Target, an HTH crp-type domain-containing protein from Bradyrhizobium (possibly a single domain of it): MLTKSRLYHVTRLWVELTRQLHRTVAPEMQHQFGSRIGLLLIGAAVYISTVEGRPMTASGLAAFVGMPRATLIRRLARLRRLGIVDKVGGTYRTTAKRLDQLSRNDQAAPLVRLVRATHEKLR

Starting design, a 68-residue minibinder: SAKEALKKAAEEANKATEEYEKKTGVNLFDDDDDDDGDDDDAFNAFIFAFFVYALYSLLVVLKLILSS

The two are predicted to dock like this:
């Protein structure tokens, strides 16, 4: 089990918000954002499940993100070729190299600031 | 409206991502890409796109909250 950094928490928030928006405005979300958001959602889902120590199977990821298994597997294959995702024993996880890079890079700060500002407006 | 906010956010996110792809020559999201380019460049493109889309997705949520 890996340390749950600010990046992990922001990424988990975004994943859940995106999945909920998909359920409520799904046709509009997919139509407007296109295929890029789907690929990002897959990578983010793999990342958070890796940090949680509960990596998912292809079937699990497909159900989680809400896309056909065949489409998901094709996109996972691309992420594997790019060195972003590893498949180990039927489950998928973020590669050790990229986990290390993410742990060293505070690129979450702008998103954390936005989340904090939004929280203040909601109080 | 929520539909208009979503459309505007998507346009800005797609534009920023497309500009990054032109500038770097990396097209992570094109399924017919035969080039096995530098893994670091692909990761940087993925991270850039993630932060752009996450930012604009959160702005959509904020606009939906403020419009209710």
């Amino acid at each position: 089990m890996l340390t749950k950094s600010r990046l992990y928490h922001v990424t988990r928030l975004w994943v859940e918000l995106t999945r909920q928006l998909h359920r409520t405005v799904a046709p509009e979300m997919q139509h407007q954002f296109g295929s890029r958001i789907g690929l990002l959602l897959i990578g983010a889902a793999v990342y958070i499940s890796t940090v949680e120590g509960r990596p998912m199977t292809a079937s699990g990821l497909a159900a989680f993100v809400g896309m056909p298994r065949a489409t998901l597997i094709r996109r996972l294959a691309r992420l594997r070729r790019l060195g972003i995702v590893d498949k180990v024993g039927g489950t998928y996880r973020t590669t050790a190299k990229r986990l290390d890079q993410l742990s060293r890079n505070d690129q979450a700060a702008p998103l954390v600031r936005l989340v904090r500002a939004t929280h203040e407006k909601l109080r | 409206s929520a539909k208009e906010a979503l459309k505007k956010a998507a346009e800005e996110a797609n534009k920023a991502t497309e500009e990054y792809e032109k500038k770097t020559g990396v097209n992570l999201f094109d399924d017919d890409d035969d080039d096995d380019g530098d893994d670091d460049d692909a990761f940087n493109a993925f991270i850039f796109a993630f932060f752009v889309y996450a930012l604009y997705s959160l702005l959509v949520v904020l606009k939906l909250i403020l419009s209710s």

The site is mostly helical, with hydrophobic target residues such as W14, L40, L82 and L111 alongside charged ones such as E28, R36 and R98. The binder meets it with two helices and their connecting loop. All structures and outcomes here are computed predictions, not measurements. Each candidate carries mutations in the binder and is compared with the parent sequence, the best design up to that point.

The first candidate is A10S+E21R+F29M. In helix 1, A10 rests on target Q32 and F33, and E21 forms a salt bridge with target R36. Loop residue F29 lies against target R36, L39 and L40. With these mutations, predicted affinity falls sharply. No reliable pose emerges. Repulsion from R36 or loss of aromatic packing could contribute, but the mutations are not separated.

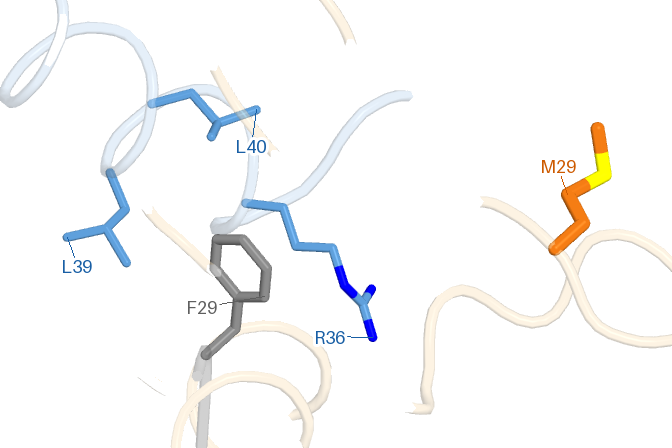
F29M overlaid on the parent pose near target R36, L39 and L40, with the old side chain gray, the new one orange and target residues blue. These views use one predicted model apiece and draw its polar contacts as dashes; the text follows the consensus of the predictions, so the two can differ.

K3R+E21D+D40P alters residues that form salt bridges: K3 with target E28, E21 with target R36, and D40, in helix 2, with target K97 and R98. The modelled hold on the target is much looser, and the binder's placement is uncertain. Proline removes the charge at position 40 and may disturb the helix, although any of the mutations could be responsible.

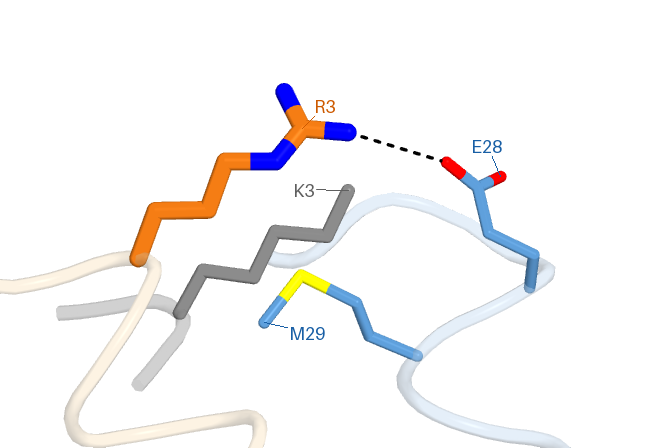
K3R with target E28 and M29.

I65Q replaces an isoleucine near the end of helix 2 that touches target L122. For this variant, predicted binding strength shrinks, and no dependable pose is found. A polar amide is probably a poor partner for the leucine.

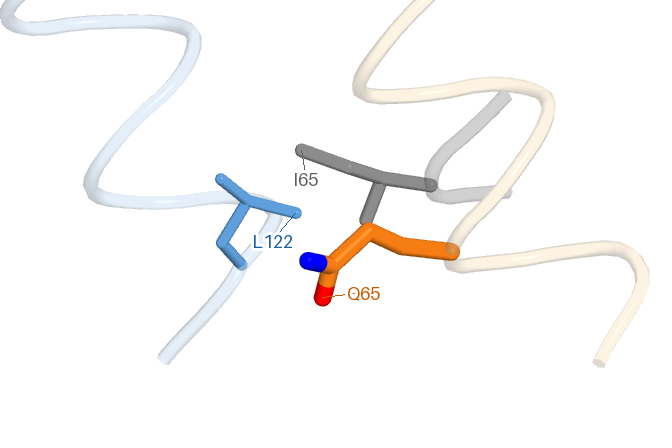
I65Q with target L122.

N14L changes a helix 1 asparagine that hydrogen-bonds to the backbone of target Q32. The model expects binding to fall steeply and cannot place the binder with confidence. Leucine is similar in size but has no polar group, which suggests that this position needs a polar side chain.

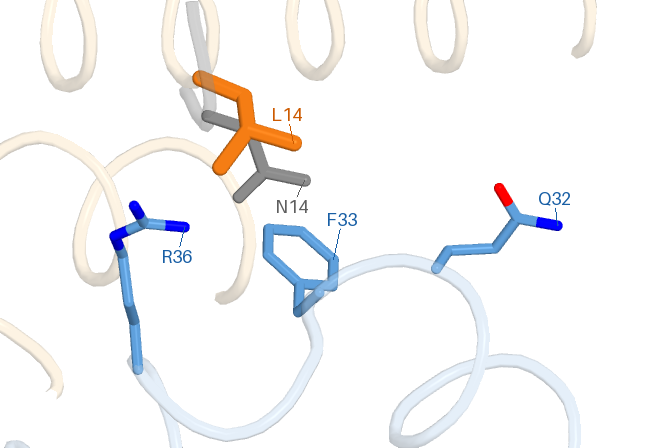
N14L overlaid on the parent pose near target Q32, F33 and R36.

N27H lies in the loop, where the backbone of N27 hydrogen-bonds to target R78. Its predicted affinity is similar to that of the parent sequence, which is retained. H27 keeps the bond, presumably because a backbone contact depends little on the side chain. Elsewhere, binder S57 loses its hydrogen bond to target W14.

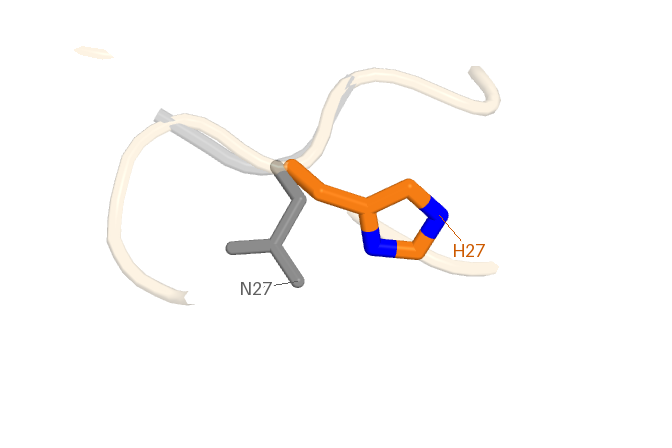
N27H, with no target residue close enough to draw.

T17D replaces a helix 1 threonine that leans on target R36. With T17D, computed affinity drops substantially, and the pose becomes unreliable. Although aspartate complements arginine in charge, it may fit badly where threonine offers a partly nonpolar surface.

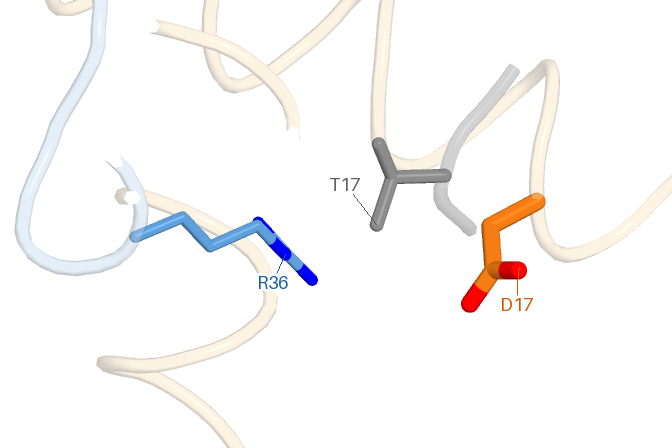
T17D overlaid on the parent pose near target R36.

The next mutation is K7R, at a helix 1 lysine in contact with target Q32. The predicted hold is neither tighter nor looser, and the mutation is not kept. Arginine, also long and flexible, maintains the contact, while binder K3 no longer packs against target E28.

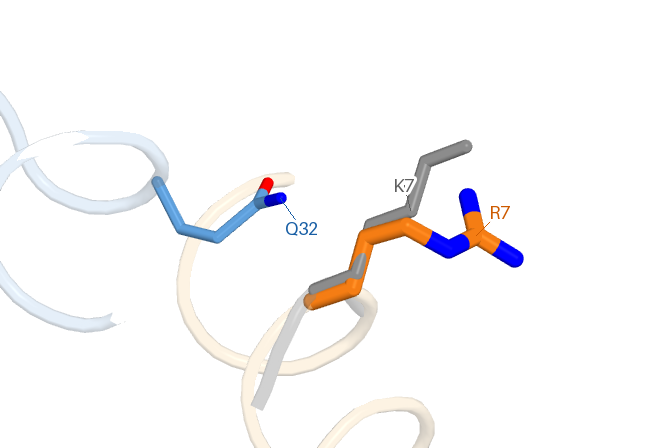
K7R with target Q32.

A5E+K7E+I47L revisits that lysine, together with A5, which has no persistent target contact, and I47 in helix 2, which grazes target L102 and Q107. Modelled binding strength persists, so the parent sequence stands. E5 makes no steady contact, E7 still meets Q32, and L47 settles against L102. Position 7 appears to accept either charge, plausibly because its partner is neutral.

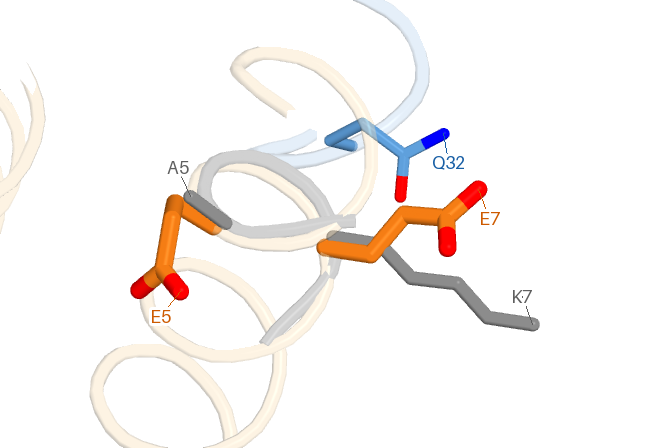
K7E and A5E with target Q32.

D39P sits at the start of helix 2, where the backbone of D39 hydrogen-bonds to target R98. The model expects binding to rise, and this candidate becomes the parent sequence. P39 preserves the bond and adds packing against target L82, while binder D31 gains a salt bridge with target R75. Proline is well suited to the first turn of a helix, so it may steady the backbone as well as supply a nonpolar surface.

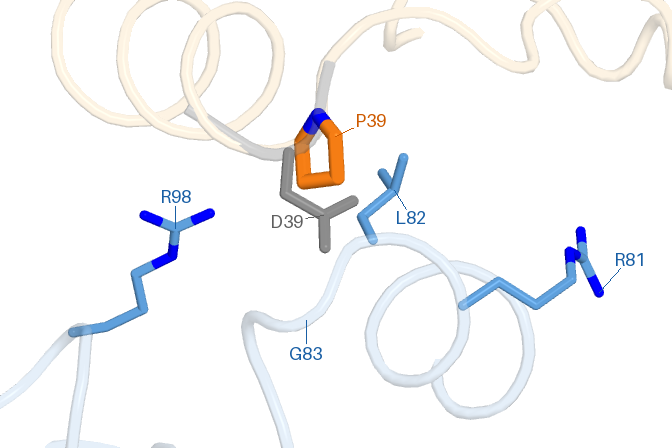
D39P with target R81, L82, G83 and R98.

A54E replaces a helix 2 alanine that sits against target W14 and L111. Predicted affinity is far lower than for the parent sequence, with no trustworthy pose. The likely cause is a larger, charged side chain forced into a close hydrophobic contact.

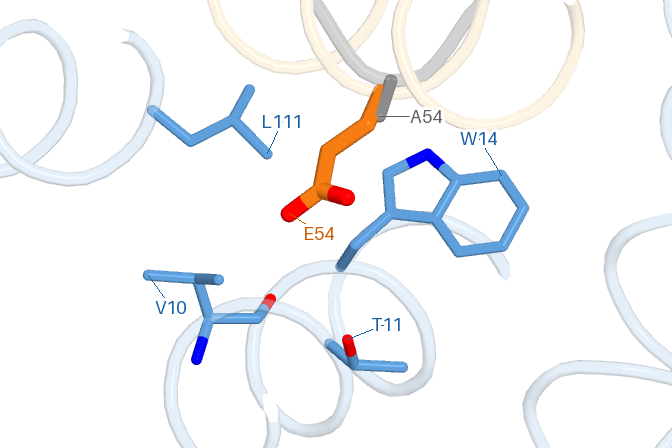
A54E with target V10, T11, W14 and L111.

D30Y+F51W+A54P changes that alanine again, along with loop residue D30, whose backbone bonds to target R78, and helix 2 residue F51, which contacts target L7, Q107, A108 and L111. With this combination, predicted affinity falls sharply and the pose is unresolved. A mid-helix proline is a plausible cause, but the bulkier residues at 30 and 51 cannot be excluded.

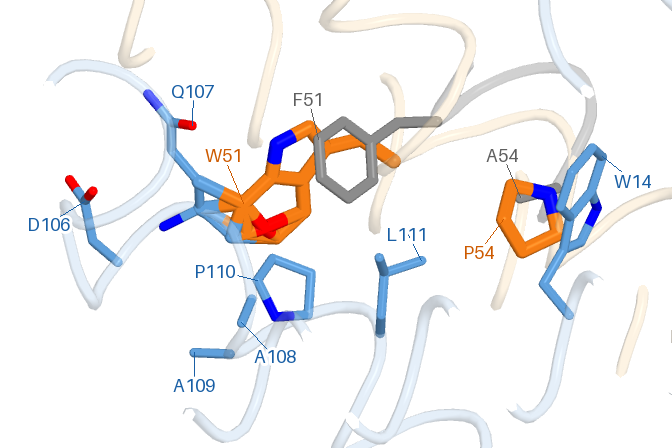
F51W and A54P with target W14 and the stretch from D106 to L111.

F51L alone puts a smaller residue in place of the same phenylalanine. The computed hold is essentially unchanged, and the parent sequence stays. L51 retains only the contact with target L111, while binder I47 now reaches target Q107. The aromatic ring seems dispensable.

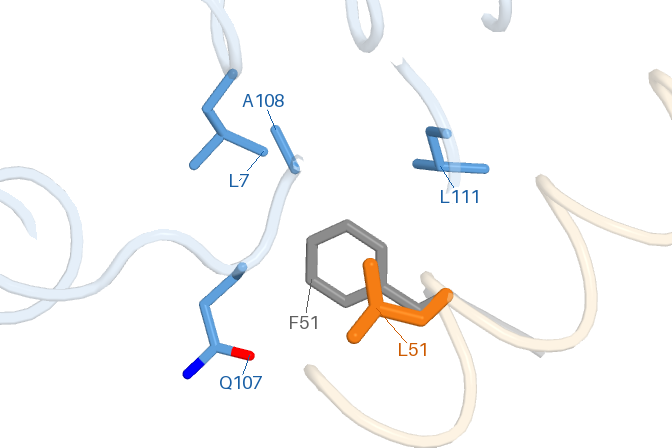
F51L with target L7, Q107, A108 and L111.

E21M+F51L+S57T combines that mutation with changes at E21, the salt-bridge partner of target R36, and S57, which hydrogen-bonds to target W14 from helix 2. For this variant, predicted binding strength grows, and all three mutations enter the parent sequence. M21 only brushes R36, L51 lies against target Q107, and T57 keeps the bond to W14. Binder T17 switches from packing on R36 to hydrogen bonding with it. The E21 salt bridge is evidently not essential. Since F51L alone is neutral, the gain probably involves E21M or S57T.

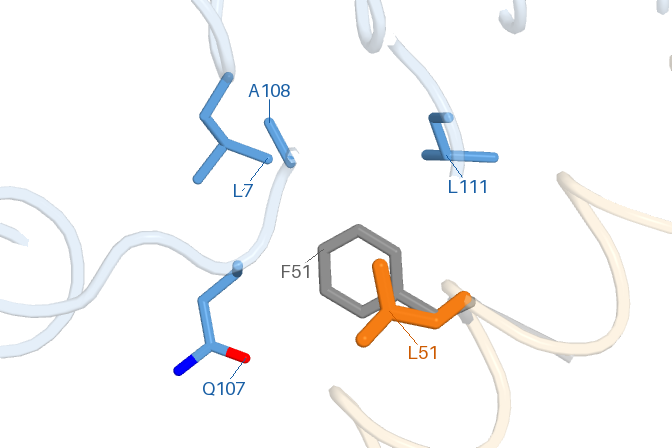
F51L with target L7, Q107, A108 and L111.

N14D+E18D+I47V+L55Y spans both helices. N14 bonds to the backbone of target Q32, E18 packs and forms a salt bridge with target R36, I47 contacts target L102, and L55 contacts target L111. The model expects binding to rise greatly, and the candidate becomes the parent sequence. D14 and D18 both form salt bridges with R36, V47 makes only marginal contact, and Y55 covers target P110, L111 and L114. Binder N44 gains a hydrogen bond to target Q101, and binder F50 and L62 gain packing on target A44 and L114, respectively. Binder K3 and A10 lose packing contacts. Charge pairing at R36 and broader hydrophobic coverage may both help, but neither is isolated.

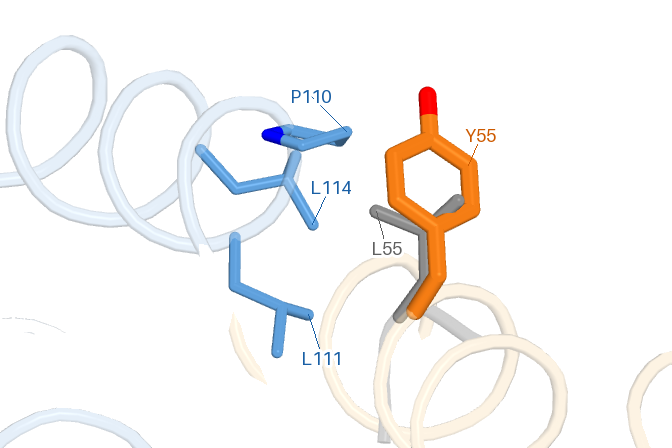
L55Y with target P110, L111 and L114.

D31E lengthens a loop aspartate that now only skims target R78 and R81. Predicted affinity is similar to that of the parent sequence, and the mutation is dropped. E31 is in equally slight contact with target R74 and R78, consistent with a peripheral role.

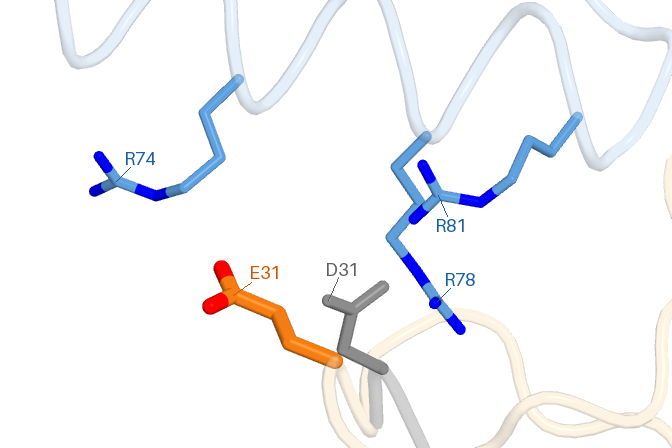
D31E with target R74, R78 and R81.

Y55F removes the hydroxyl from the tyrosine lying across target P110, L111 and L114. With Y55F, modelled affinity falls. F55 keeps L111 and L114 but loses P110, and the contacts recently gained by binder N44, F50 and L62 disappear, though others form. The hydroxyl has no identified hydrogen bond to the target, so it may act through added reach or the seating of helix 2.

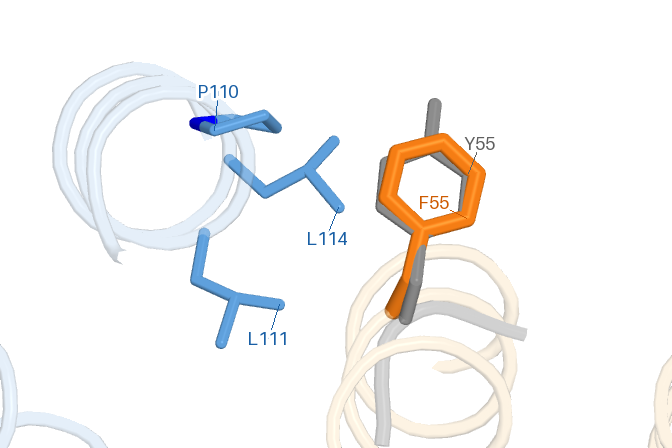
Y55F with target P110, L111 and L114.

S67N changes a residue at the end of helix 2 with no lasting target contact. The predicted hold is about the same, and the parent sequence is unchanged. N67 also has no steady partner, which probably explains the tolerance.

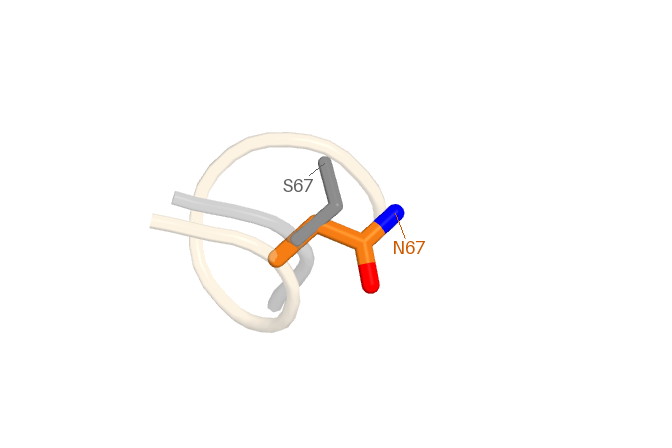
S67N, with no target residue close enough to draw.

K3E+A42N+L51I+V61T alters K3, now hardly in contact with target E28, and the helix 2 residues A42, L51 and V61, which meet target L82, Q107 and L17, respectively. Computed binding strength persists, and the candidate is not adopted. N42 adds a hydrogen bond to the L82 backbone, I51 stays on Q107, and binder D36 gains a salt bridge with target R81. However, E3 sits near the like-charged E28, and T61 exchanges L17 for a faint contact with target L21. Gains and losses may cancel.

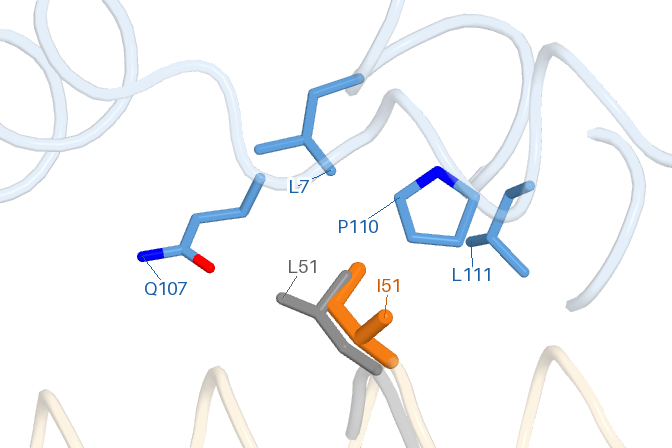
L51I with target L7, Q107, P110 and L111.

The best design overall carries N14D+E18D+E21M+D39P+I47V+F51L+L55Y+S57T. It has a confidently modelled interface and is predicted to bind far better than the starting design.

Final sequence: SAKEALKKAAEEADKATDEYMKKTGVNLFDDDDDDDGDPDDAFNAFVFAFLVYAYYTLLVVLKLILSS

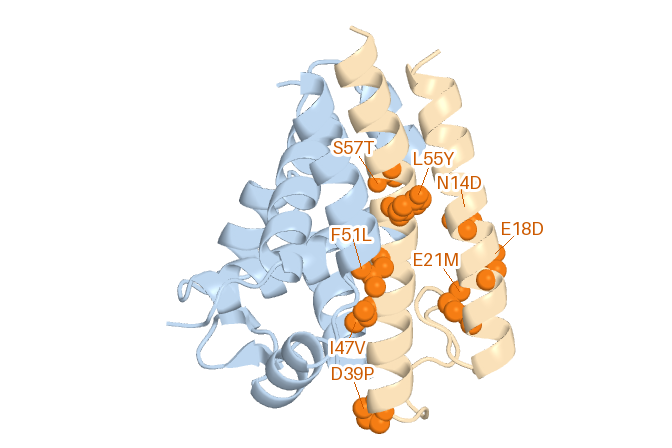
The final complex, with the target pale blue, the binder pale orange and side chains that differ from the start as orange spheres.

For this target, the predictions favor a largely hydrophobic helix 2. Binder F43, F46, F50 and Y53 cover a surface that includes target W14, L40, I84 and L102, although these binder residues are not themselves varied. Position 54 appears to need a small nonpolar residue against target W14 and L111. Tyrosine is preferred to phenylalanine at 55, isoleucine to glutamine at 65, and proline to aspartate at 39, beside target L82.

Around this core, the favored design pairs binder D14 and D18 with target R36, D40 with target K97 and R98, N44 with target Q101, and T57 with target W14. Binder positions 7, 27, 31, 51 and 67 tolerate the substitutions that could be assessed there. The predictions argue against leucine at 14, aspartate at 17 and glutamate at 54. Proline at 40 or 54 is also suspect, although each is seen only in combination with other mutations.